# Fitting a nanobody to a basic face of RusA

The site on crossover junction endodeoxyribonuclease RusA posed a mixed chemical problem. Exposed leucines on a helix lay among arginines and a lysine, whose long, greasy stems end in positive charges. A binder had to cover the nonpolar surface while leaving those charges with either water or a polar partner.

The target sequence was: MISIRLPWPPSNNTYYRNTQSGTLISERGRSYRRSVLQHCLAQGIRRTAGPVRVVIHASPPDRRKRDLDNLLKGLLDSLTKAGAWDDDGLVDDLRIVRGEVKAGGEVLVTIEALA

The starting nanobody was: EVQLQESGGGLVQAGGSLRLSCAASGSISGVEYNGWYRQAPGKQREVVAVIFDDGTANYVDSVKGRFTISRDNAKNTVYLQMNSLKPEDTAVYYCNVILHRGGETDEWGKGTLVTVSS

Co-folded model of the target and the binder:
Amino acid sequence: MISIRLPWPPSNNTYYRNTQSGTLISERGRSYRRSVLQHCLAQGIRRTAGPVRVVIHASPPDRRKRDLDNLLKGLLDSLTKAGAWDDDGLVDDLRIVRGEVKAGGEVLVTIEALA
Amino acid sequence: EVQLQESGGGLVQAGGSLRLSCAASGSISGVEYNGWYRQAPGKQREVVAVIFDDGTANYVDSVKGRFTISRDNAKNTVYLQMNSLKPEDTAVYYCNVILHRGGETDEWGKGTLVTVSS
Repeated sequence: MISIRLPWPPSNNTYYRNTQSGTLISERGRSYRRSVLQHCLAQGIRRTAGPVRVVIHASPPDRRKRDLDNLLKGLLDSLTKAGAWDDDGLVDDLRIVRGEVKAGGEVLVTIEALA
Repeated sequence: EVQLQESGGGLVQAGGSLRLSCAASGSISGVEYNGWYRQAPGKQREVVAVIFDDGTANYVDSVKGRFTISRDNAKNTVYLQMNSLKPEDTAVYYCNVILHRGGETDEWGKGTLVTVSS
């Protein structure tokens, strides 16, 4: 079981940009991918093999209403690209829970191999 | 499609050096970053070094000051210069490329074995 603390992700609409030739990662999305990769490097995060359970505790930056699912595309894509698992299709058990407000926002991601 | 091939692995004494290469073939458009990863015996793969499209590089703490990632865009090749090698650096080393495209599978090489003897 692996746990990592990450910055608050950009929303799904902010992470990607749609273009005539397809979907591209935005500047905010590239910045977040870089940040996730830096956190993975600092903590020596290793690949979890096979199907995984992912539990996300999302501590929002304030009490404004936010849809929790709007965090998922950027967060899961960034972790996939950093090598936390081989493919996001391997996330077979996904839970996101709203945590207490924390200045600047934060997510705690727990990754566990499913047997 | 992009295909990656690692080379430069081998057996080396502790304190020695190796230079790994990751040559890319095919269409490479919109590279966000290149990475080197390693999988030591009995362990899962970990990220070792990355180089972003602006040339900025980052390293895992255990290799800082010893390893250098670089890219030659004219040759579509990424390098990992490994100096002051230690037995704990023994692993299969993999390279990858991450593109600006959203949601797509990125390409990985087949790996090159580095063995560092004490």

All structures and effects described here came from a structure prediction model rather than measurement, and real binding may differ. Residues are numbered sequentially along each chain, not by an antibody scheme.

At the start, the nanobody's V47, V50 and V60 lay against target L41, while its Y33, V50 and F52 covered target L37. Around them, binder E32, D54, E46 and D106 formed salt bridges with target R33, R34, R46 and K81, respectively. Each round made one swap in the running best, initially this starting design, and was judged against it.

## CDR1 and CDR2 on the target helix

Round 1 tried F52W in CDR2, which was predicted to be strongly deleterious. Phenylalanine had rested on target R34 and L37, and tryptophan kept both partners. Binder D53 gained a salt bridge to target R30, and binder R101 reached target L24. In the framework, however, Q44 lost its hydrogen bonds to target R46 and R47, and R45 lost its salt bridge to target D86. The larger ring may have shifted the whole nanobody, disturbing contacts far from the swap.

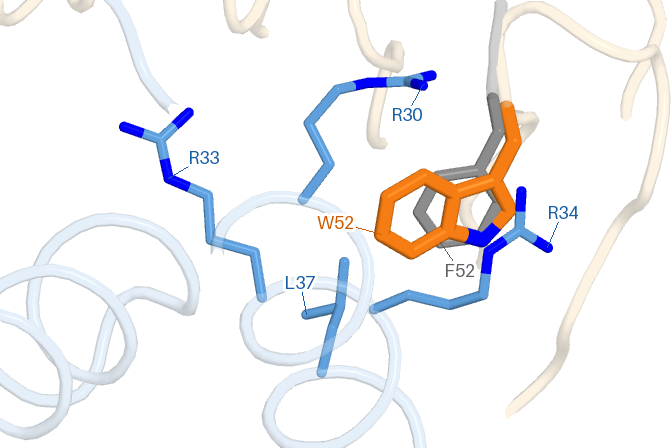
F52W near target R30, R33, R34 and L37, with the old side chain in gray, the new one in orange and target residues in blue. Throughout, dashed lines are the polar contacts of just the one model drawn; the text follows the consensus of the predictions, so the two can differ.

In round 2, Y33V in CDR1 underperformed badly in silico. The tyrosine had lain against target L37 and hydrogen-bonded to the backbone of target K81. Valine is much shorter and has no hydroxyl, so it probably could not span those sites. The model found no reliable placement for this variant.

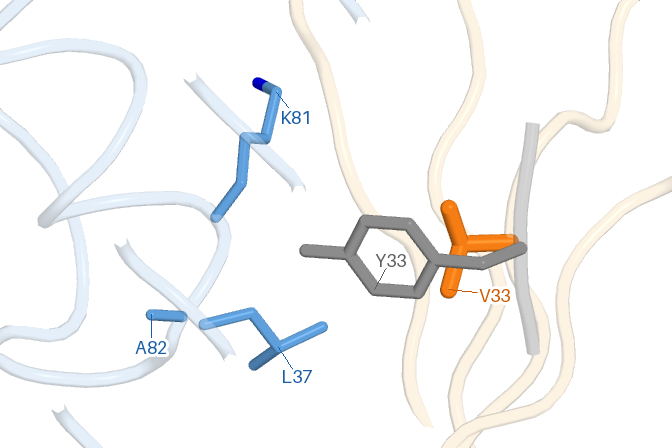
Y33V laid onto the earlier design's pose, with target L37, K81 and A82.

## The margins of CDR3

N96E, the swap in round 3, was predicted to diminish binding sharply. The asparagine, at the base of CDR3, had only grazed target K81. An acid near a lysine might look attractive, but the modelled complex became uncertain. That faint original contact did not explain the loss, though a longer, charged side chain may have been hard to accommodate there.

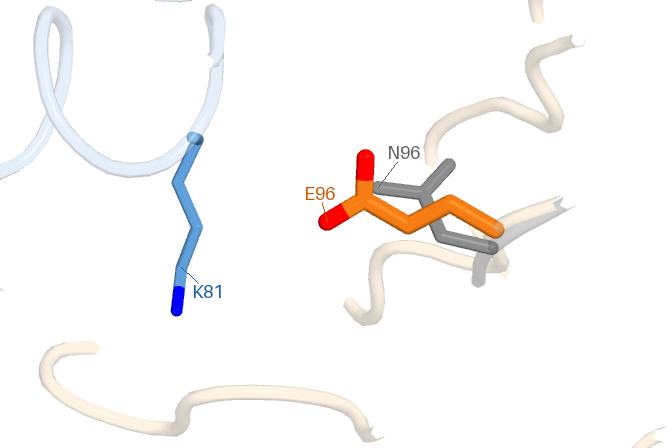
N96E beside target K81.

Round 4 introduced G102L, which was predicted to be neutral. Glycine had brushed target L24, whereas leucine settled against target Y16 and T23. The added packing may have been offset by the loss of glycine's backbone freedom, or may simply have mattered little. The swap was not kept.

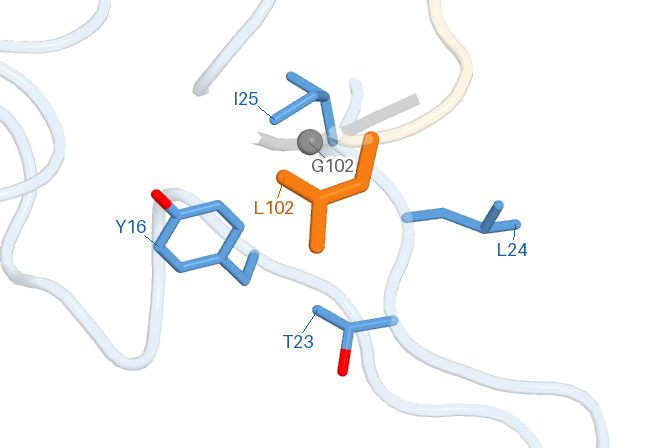
G102L with target Y16, T23, L24 and I25.

## Aromatic side chains along the helix

Round 5 tested F52I, and the variant underperformed by a wide margin in silico. Where the phenyl ring had covered target R34 and L37, isoleucine gave no dependable binding arrangement. Both residues are hydrophobic, which suggested that the flat shape or reach of the ring also mattered.

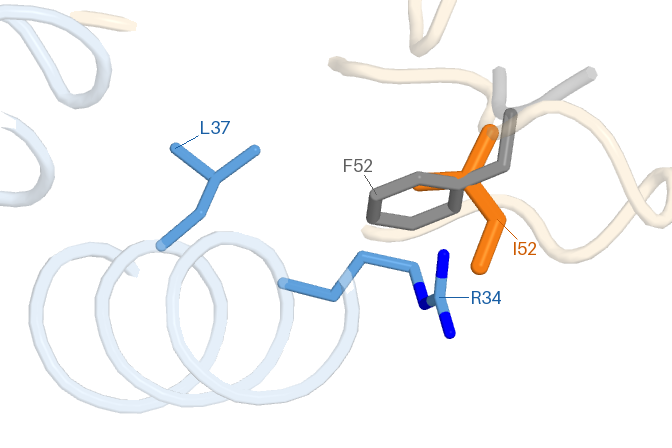
F52I next to target R34 and L37.

Y59K in CDR2 followed in round 6 and was predicted to be deleterious. Tyrosine and lysine each made only glancing contact with target L41, so the contacts offered no explanation. One possible cost was the extra positive charge brought toward an already basic surface.

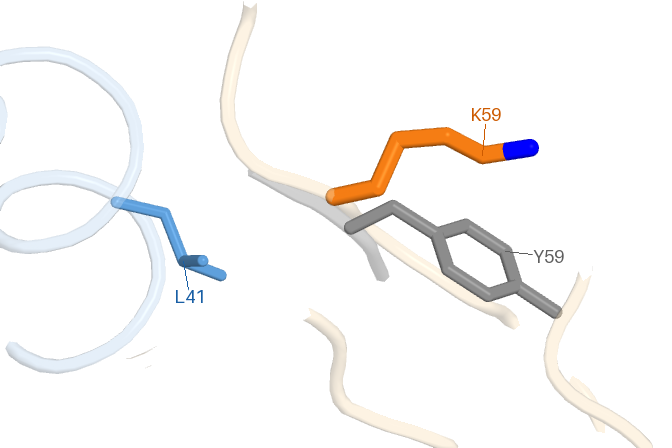
Y59K and target L41.

In round 7, H100W in CDR3 left predicted binding essentially unchanged. Histidine had leaned on target R30. Tryptophan did the same while adding packing and a backbone-to-backbone hydrogen bond with target I25, and neighbouring binder R101 met target L24. As in round 4, more contact with this stretch of the target brought no clear advantage, and histidine stayed.

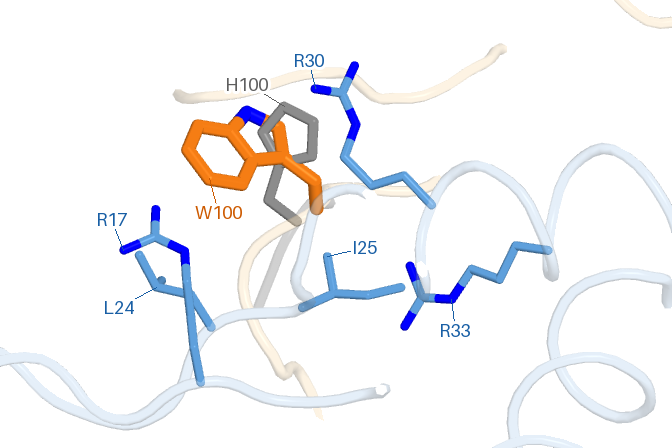
H100W among target R17, L24, I25, R30 and R33.

Round 8 made the swap F52L, which was predicted to diminish binding greatly. Leucine branches at the same carbon as phenylalanine, yet the model could no longer place the nanobody with confidence. It presumably lacked the broad face that the ring had presented to target R34 and L37.

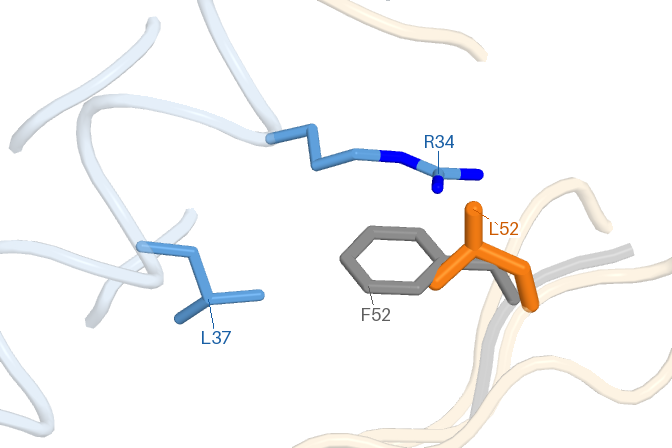
F52L superimposed on the earlier design's pose, with target R34 and L37.

With F52Y in round 9, the prediction was again strongly deleterious. Tyrosine preserved the ring that had lain on target R34 and L37 and added only a hydroxyl, but no trustworthy complex emerged. There may have been neither room nor a hydrogen-bond partner for that group. The starting design remained the running best.

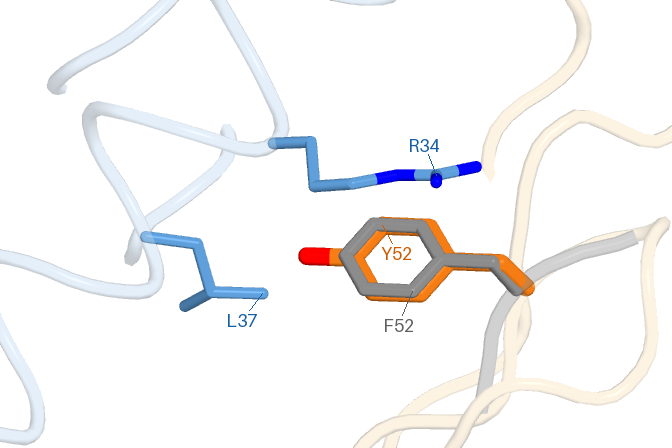
F52Y alongside target R34 and L37.

## Around target R33, R34 and K81

Round 10 tried I98L in CDR3, which outperformed the running best in silico. Isoleucine had scarcely reached target R33 and K81, whereas leucine packed against both. Moving the branch one carbon outward probably gave a better fit against their nonpolar stems. Target K81 also changed partners, losing its packing and salt bridge with binder D106 and pairing with binder E104. I98L was carried forward.

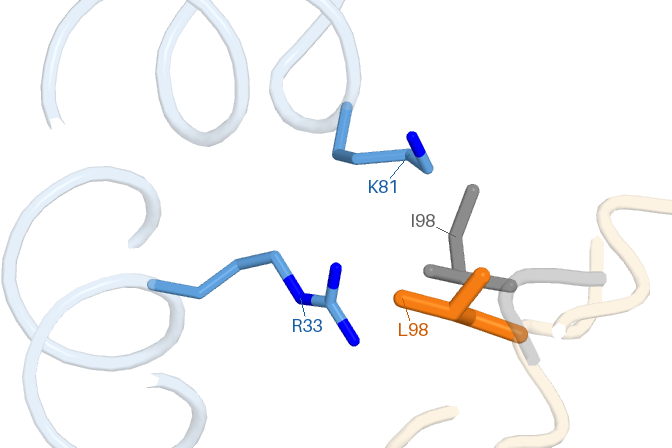
I98L with target R33 and K81.

In round 11, D54S in CDR2 was predicted to be highly deleterious. Aspartate had formed a salt bridge with target R34, and with serine the nanobody's position became uncertain. Serine can hydrogen-bond but carries no charge, so polarity alone seemed insufficient opposite this arginine.

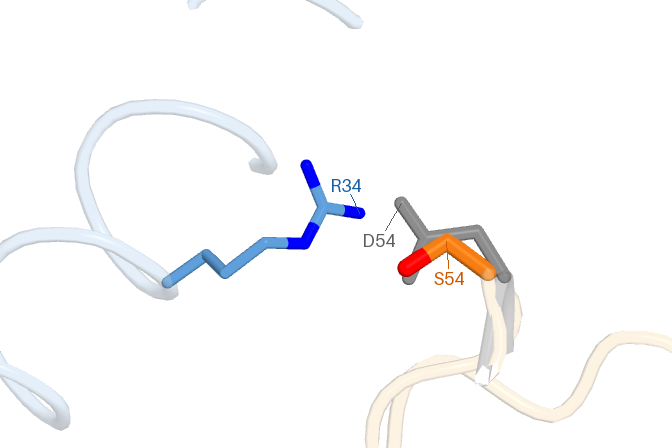
D54S beside target R34.

L98S, in round 12, underperformed the running best severely in silico. Leucine's packing on target R33 and K81 gave way to a serine hydrogen bond with K81. Binder D53 and D106 gained salt bridges to target R34 and K81, respectively, while binder Q44 lost its backbone hydrogen bond to target R46 and binder R45 its packing on target R47. The new polar links apparently could not make up for what was lost.

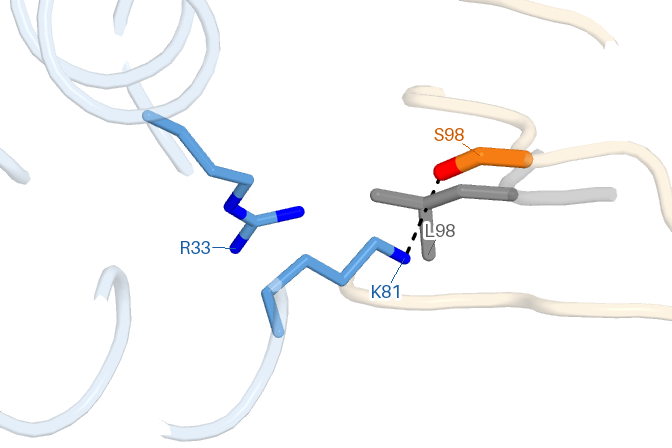
L98S near target R33 and K81.

Round 13 tested F52M, and binding was predicted to diminish steeply. In the running best, the phenylalanine touched target Q38 as well as R34 and L37. Methionine yielded no convincing docked structure, suggesting that a flexible nonpolar chain was a poor substitute for the rigid ring.

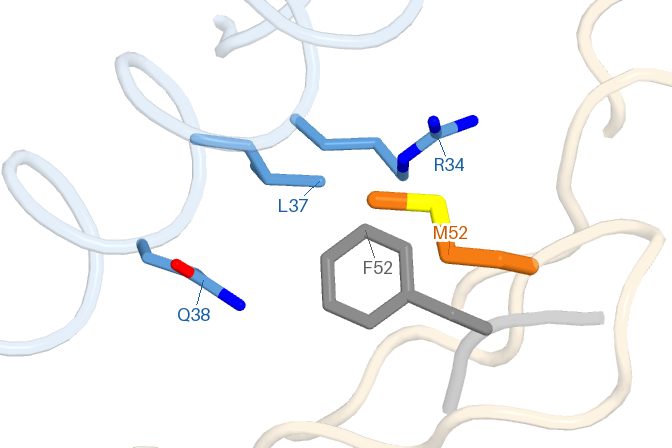
F52M with target R34, L37 and Q38.

Round 14 brought L98E, which was predicted to be strongly deleterious. Glutamate formed salt bridges with target R33 and K81, the same residues that leucine had packed against. But binder E32 and E104 lost their own bridges to R33, with E32 turning to target R30, and binder R45 stopped packing on target R47. The new acid probably competed with existing ones while paying to shed its water. Together with L98S, this pointed to a need for nonpolar packing at position 98, despite its charged surroundings.

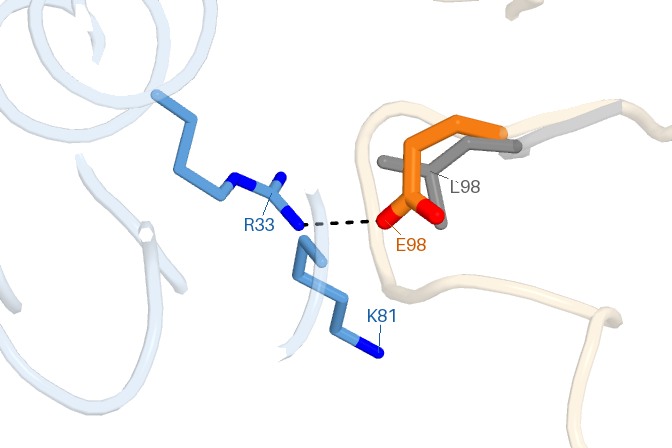
L98E next to target R33 and K81.

In round 15, D106N in CDR3 was predicted to boost binding. The aspartate had lost its salt bridge when I98L came in and now only skimmed target K81, as did the asparagine. Elsewhere, framework Y37 regained a hydrogen bond to the backbone of target A82 that had been present in the starting design. The local contacts did not explain the gain, though removing a charge that had lost its partner may have helped. The running best became I98L+D106N.

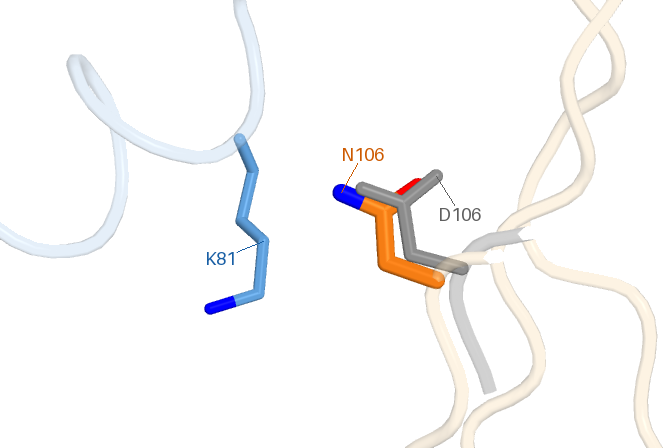
D106N and target K81.

## CDR2 against target R34 and Q38

Round 16 repeated F52L on this new background, where it underperformed heavily in silico. The ring had contacted target R34, L37 and Q38, and leucine once more left the complex poorly defined. The CDR3 changes had evidently not relaxed the preference for phenylalanine.

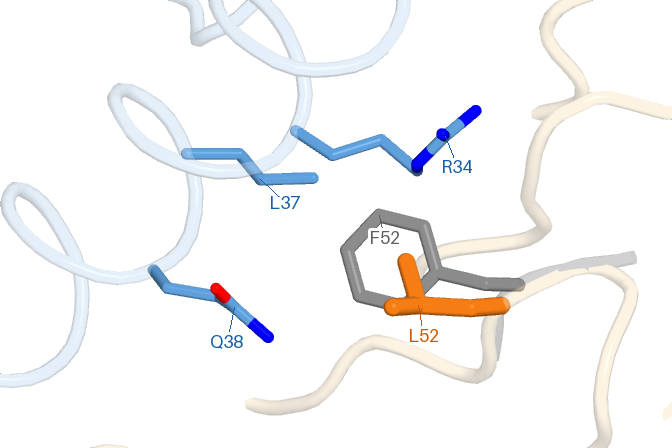
F52L among target R34, L37 and Q38.

D54W, in round 17, was predicted to diminish binding substantially. Tryptophan lay against target R34 but could not replace the aspartate's salt bridge, and binder T56 lost a hydrogen bond to the same arginine. Binder E104 picked up contact with target I25, while target R46 lost its backbone hydrogen bond with binder Q44 and its packing with binder E46. Covering R34 appeared to be worth much less than pairing with its charge.

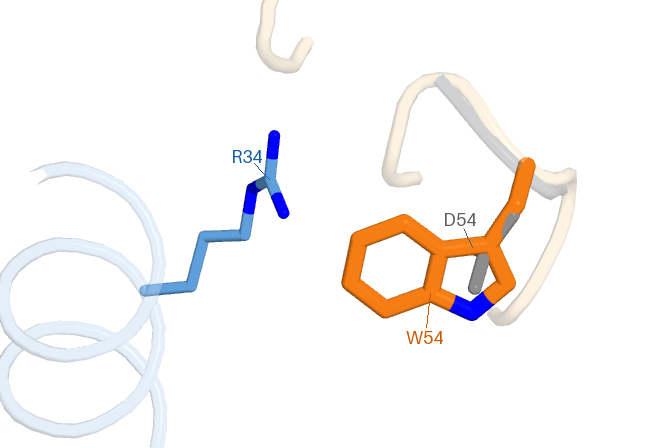
D54W next to target R34.

Round 18 tried D54L, also predicted to be very deleterious. Leucine is close to aspartate in shape, yet it made no lasting target contact, and both the salt bridge and binder T56's hydrogen bond to target R34 disappeared. Small polar, aromatic and aliphatic replacements had all fared poorly, making the lost negative charge the likeliest common cause.

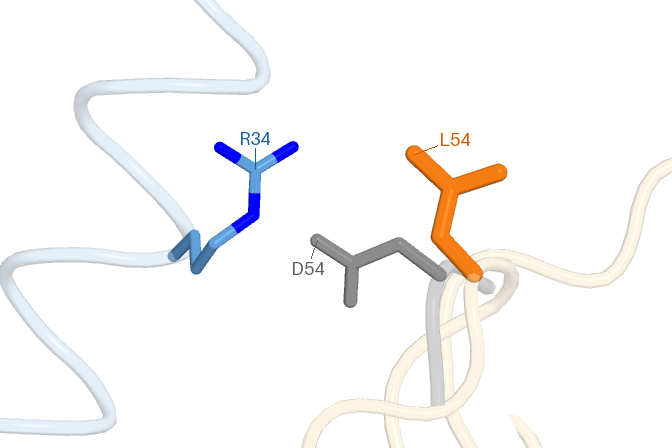
D54L with target R34.

In round 19, N58V underperformed markedly in silico. Asparagine had both packed against and hydrogen-bonded to target Q38, a natural pairing of amides. Valine's side chain cannot make that bond, which may be why the model could not settle on a binding mode. The swap was dropped.

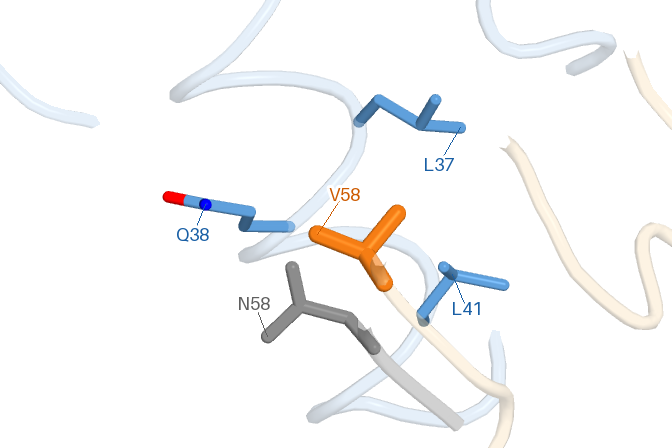
N58V near target L37, Q38 and L41.

## The interface as a whole

The overall best design was I98L+D106N, which far outperformed the starting nanobody in silico and had a confidently predicted interface.

Its sequence was: EVQLQESGGGLVQAGGSLRLSCAASGSISGVEYNGWYRQAPGKQREVVAVIFDDGTANYVDSVKGRFTISRDNAKNTVYLQMNSLKPEDTAVYYCNVLLHRGGETNEWGKGTLVTVSS

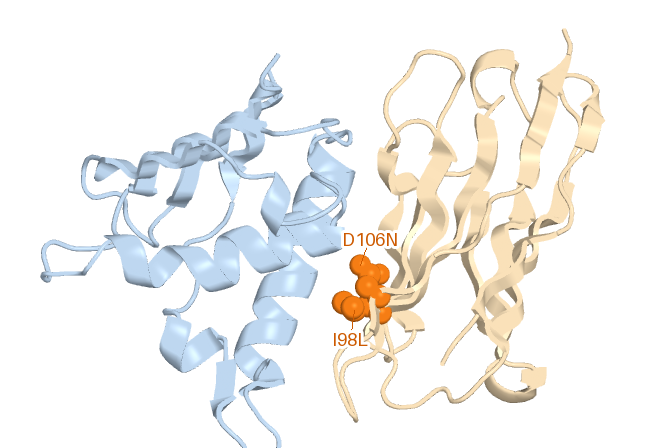
The whole final complex, with the target in pale blue, the binder in pale orange and side chains that differ from the start as orange spheres.

The predictions favored a closely fitted nonpolar centre with specific polar partners around it. On the binder, that meant phenylalanine at 52 over target R34 and L37, tyrosine at 33 reaching from target L37 to the K81 backbone, and leucine at 98 against target R33 and K81. They also favored an acid at 54 for target R34, an amide at 58 for target Q38 and, with L98 present, neutral asparagine at 106. Binder E32 and E104 supplied further salt bridges, and the framework engaged target L41, R46, R47, A82 and D86, although no swap tested those contacts directly.

The predictions disfavored any tested replacement of binder F52, removal of the charge at 54, serine or glutamate at 98, glutamate at 96 and lysine at 59. Extra bulk at 100 or 102 added contacts without a computed benefit. Although this face of RusA was basic, neither added acid helped: the model favored keeping the established pairing with target R34 and fitting nonpolar side chains against the arginines and lysine.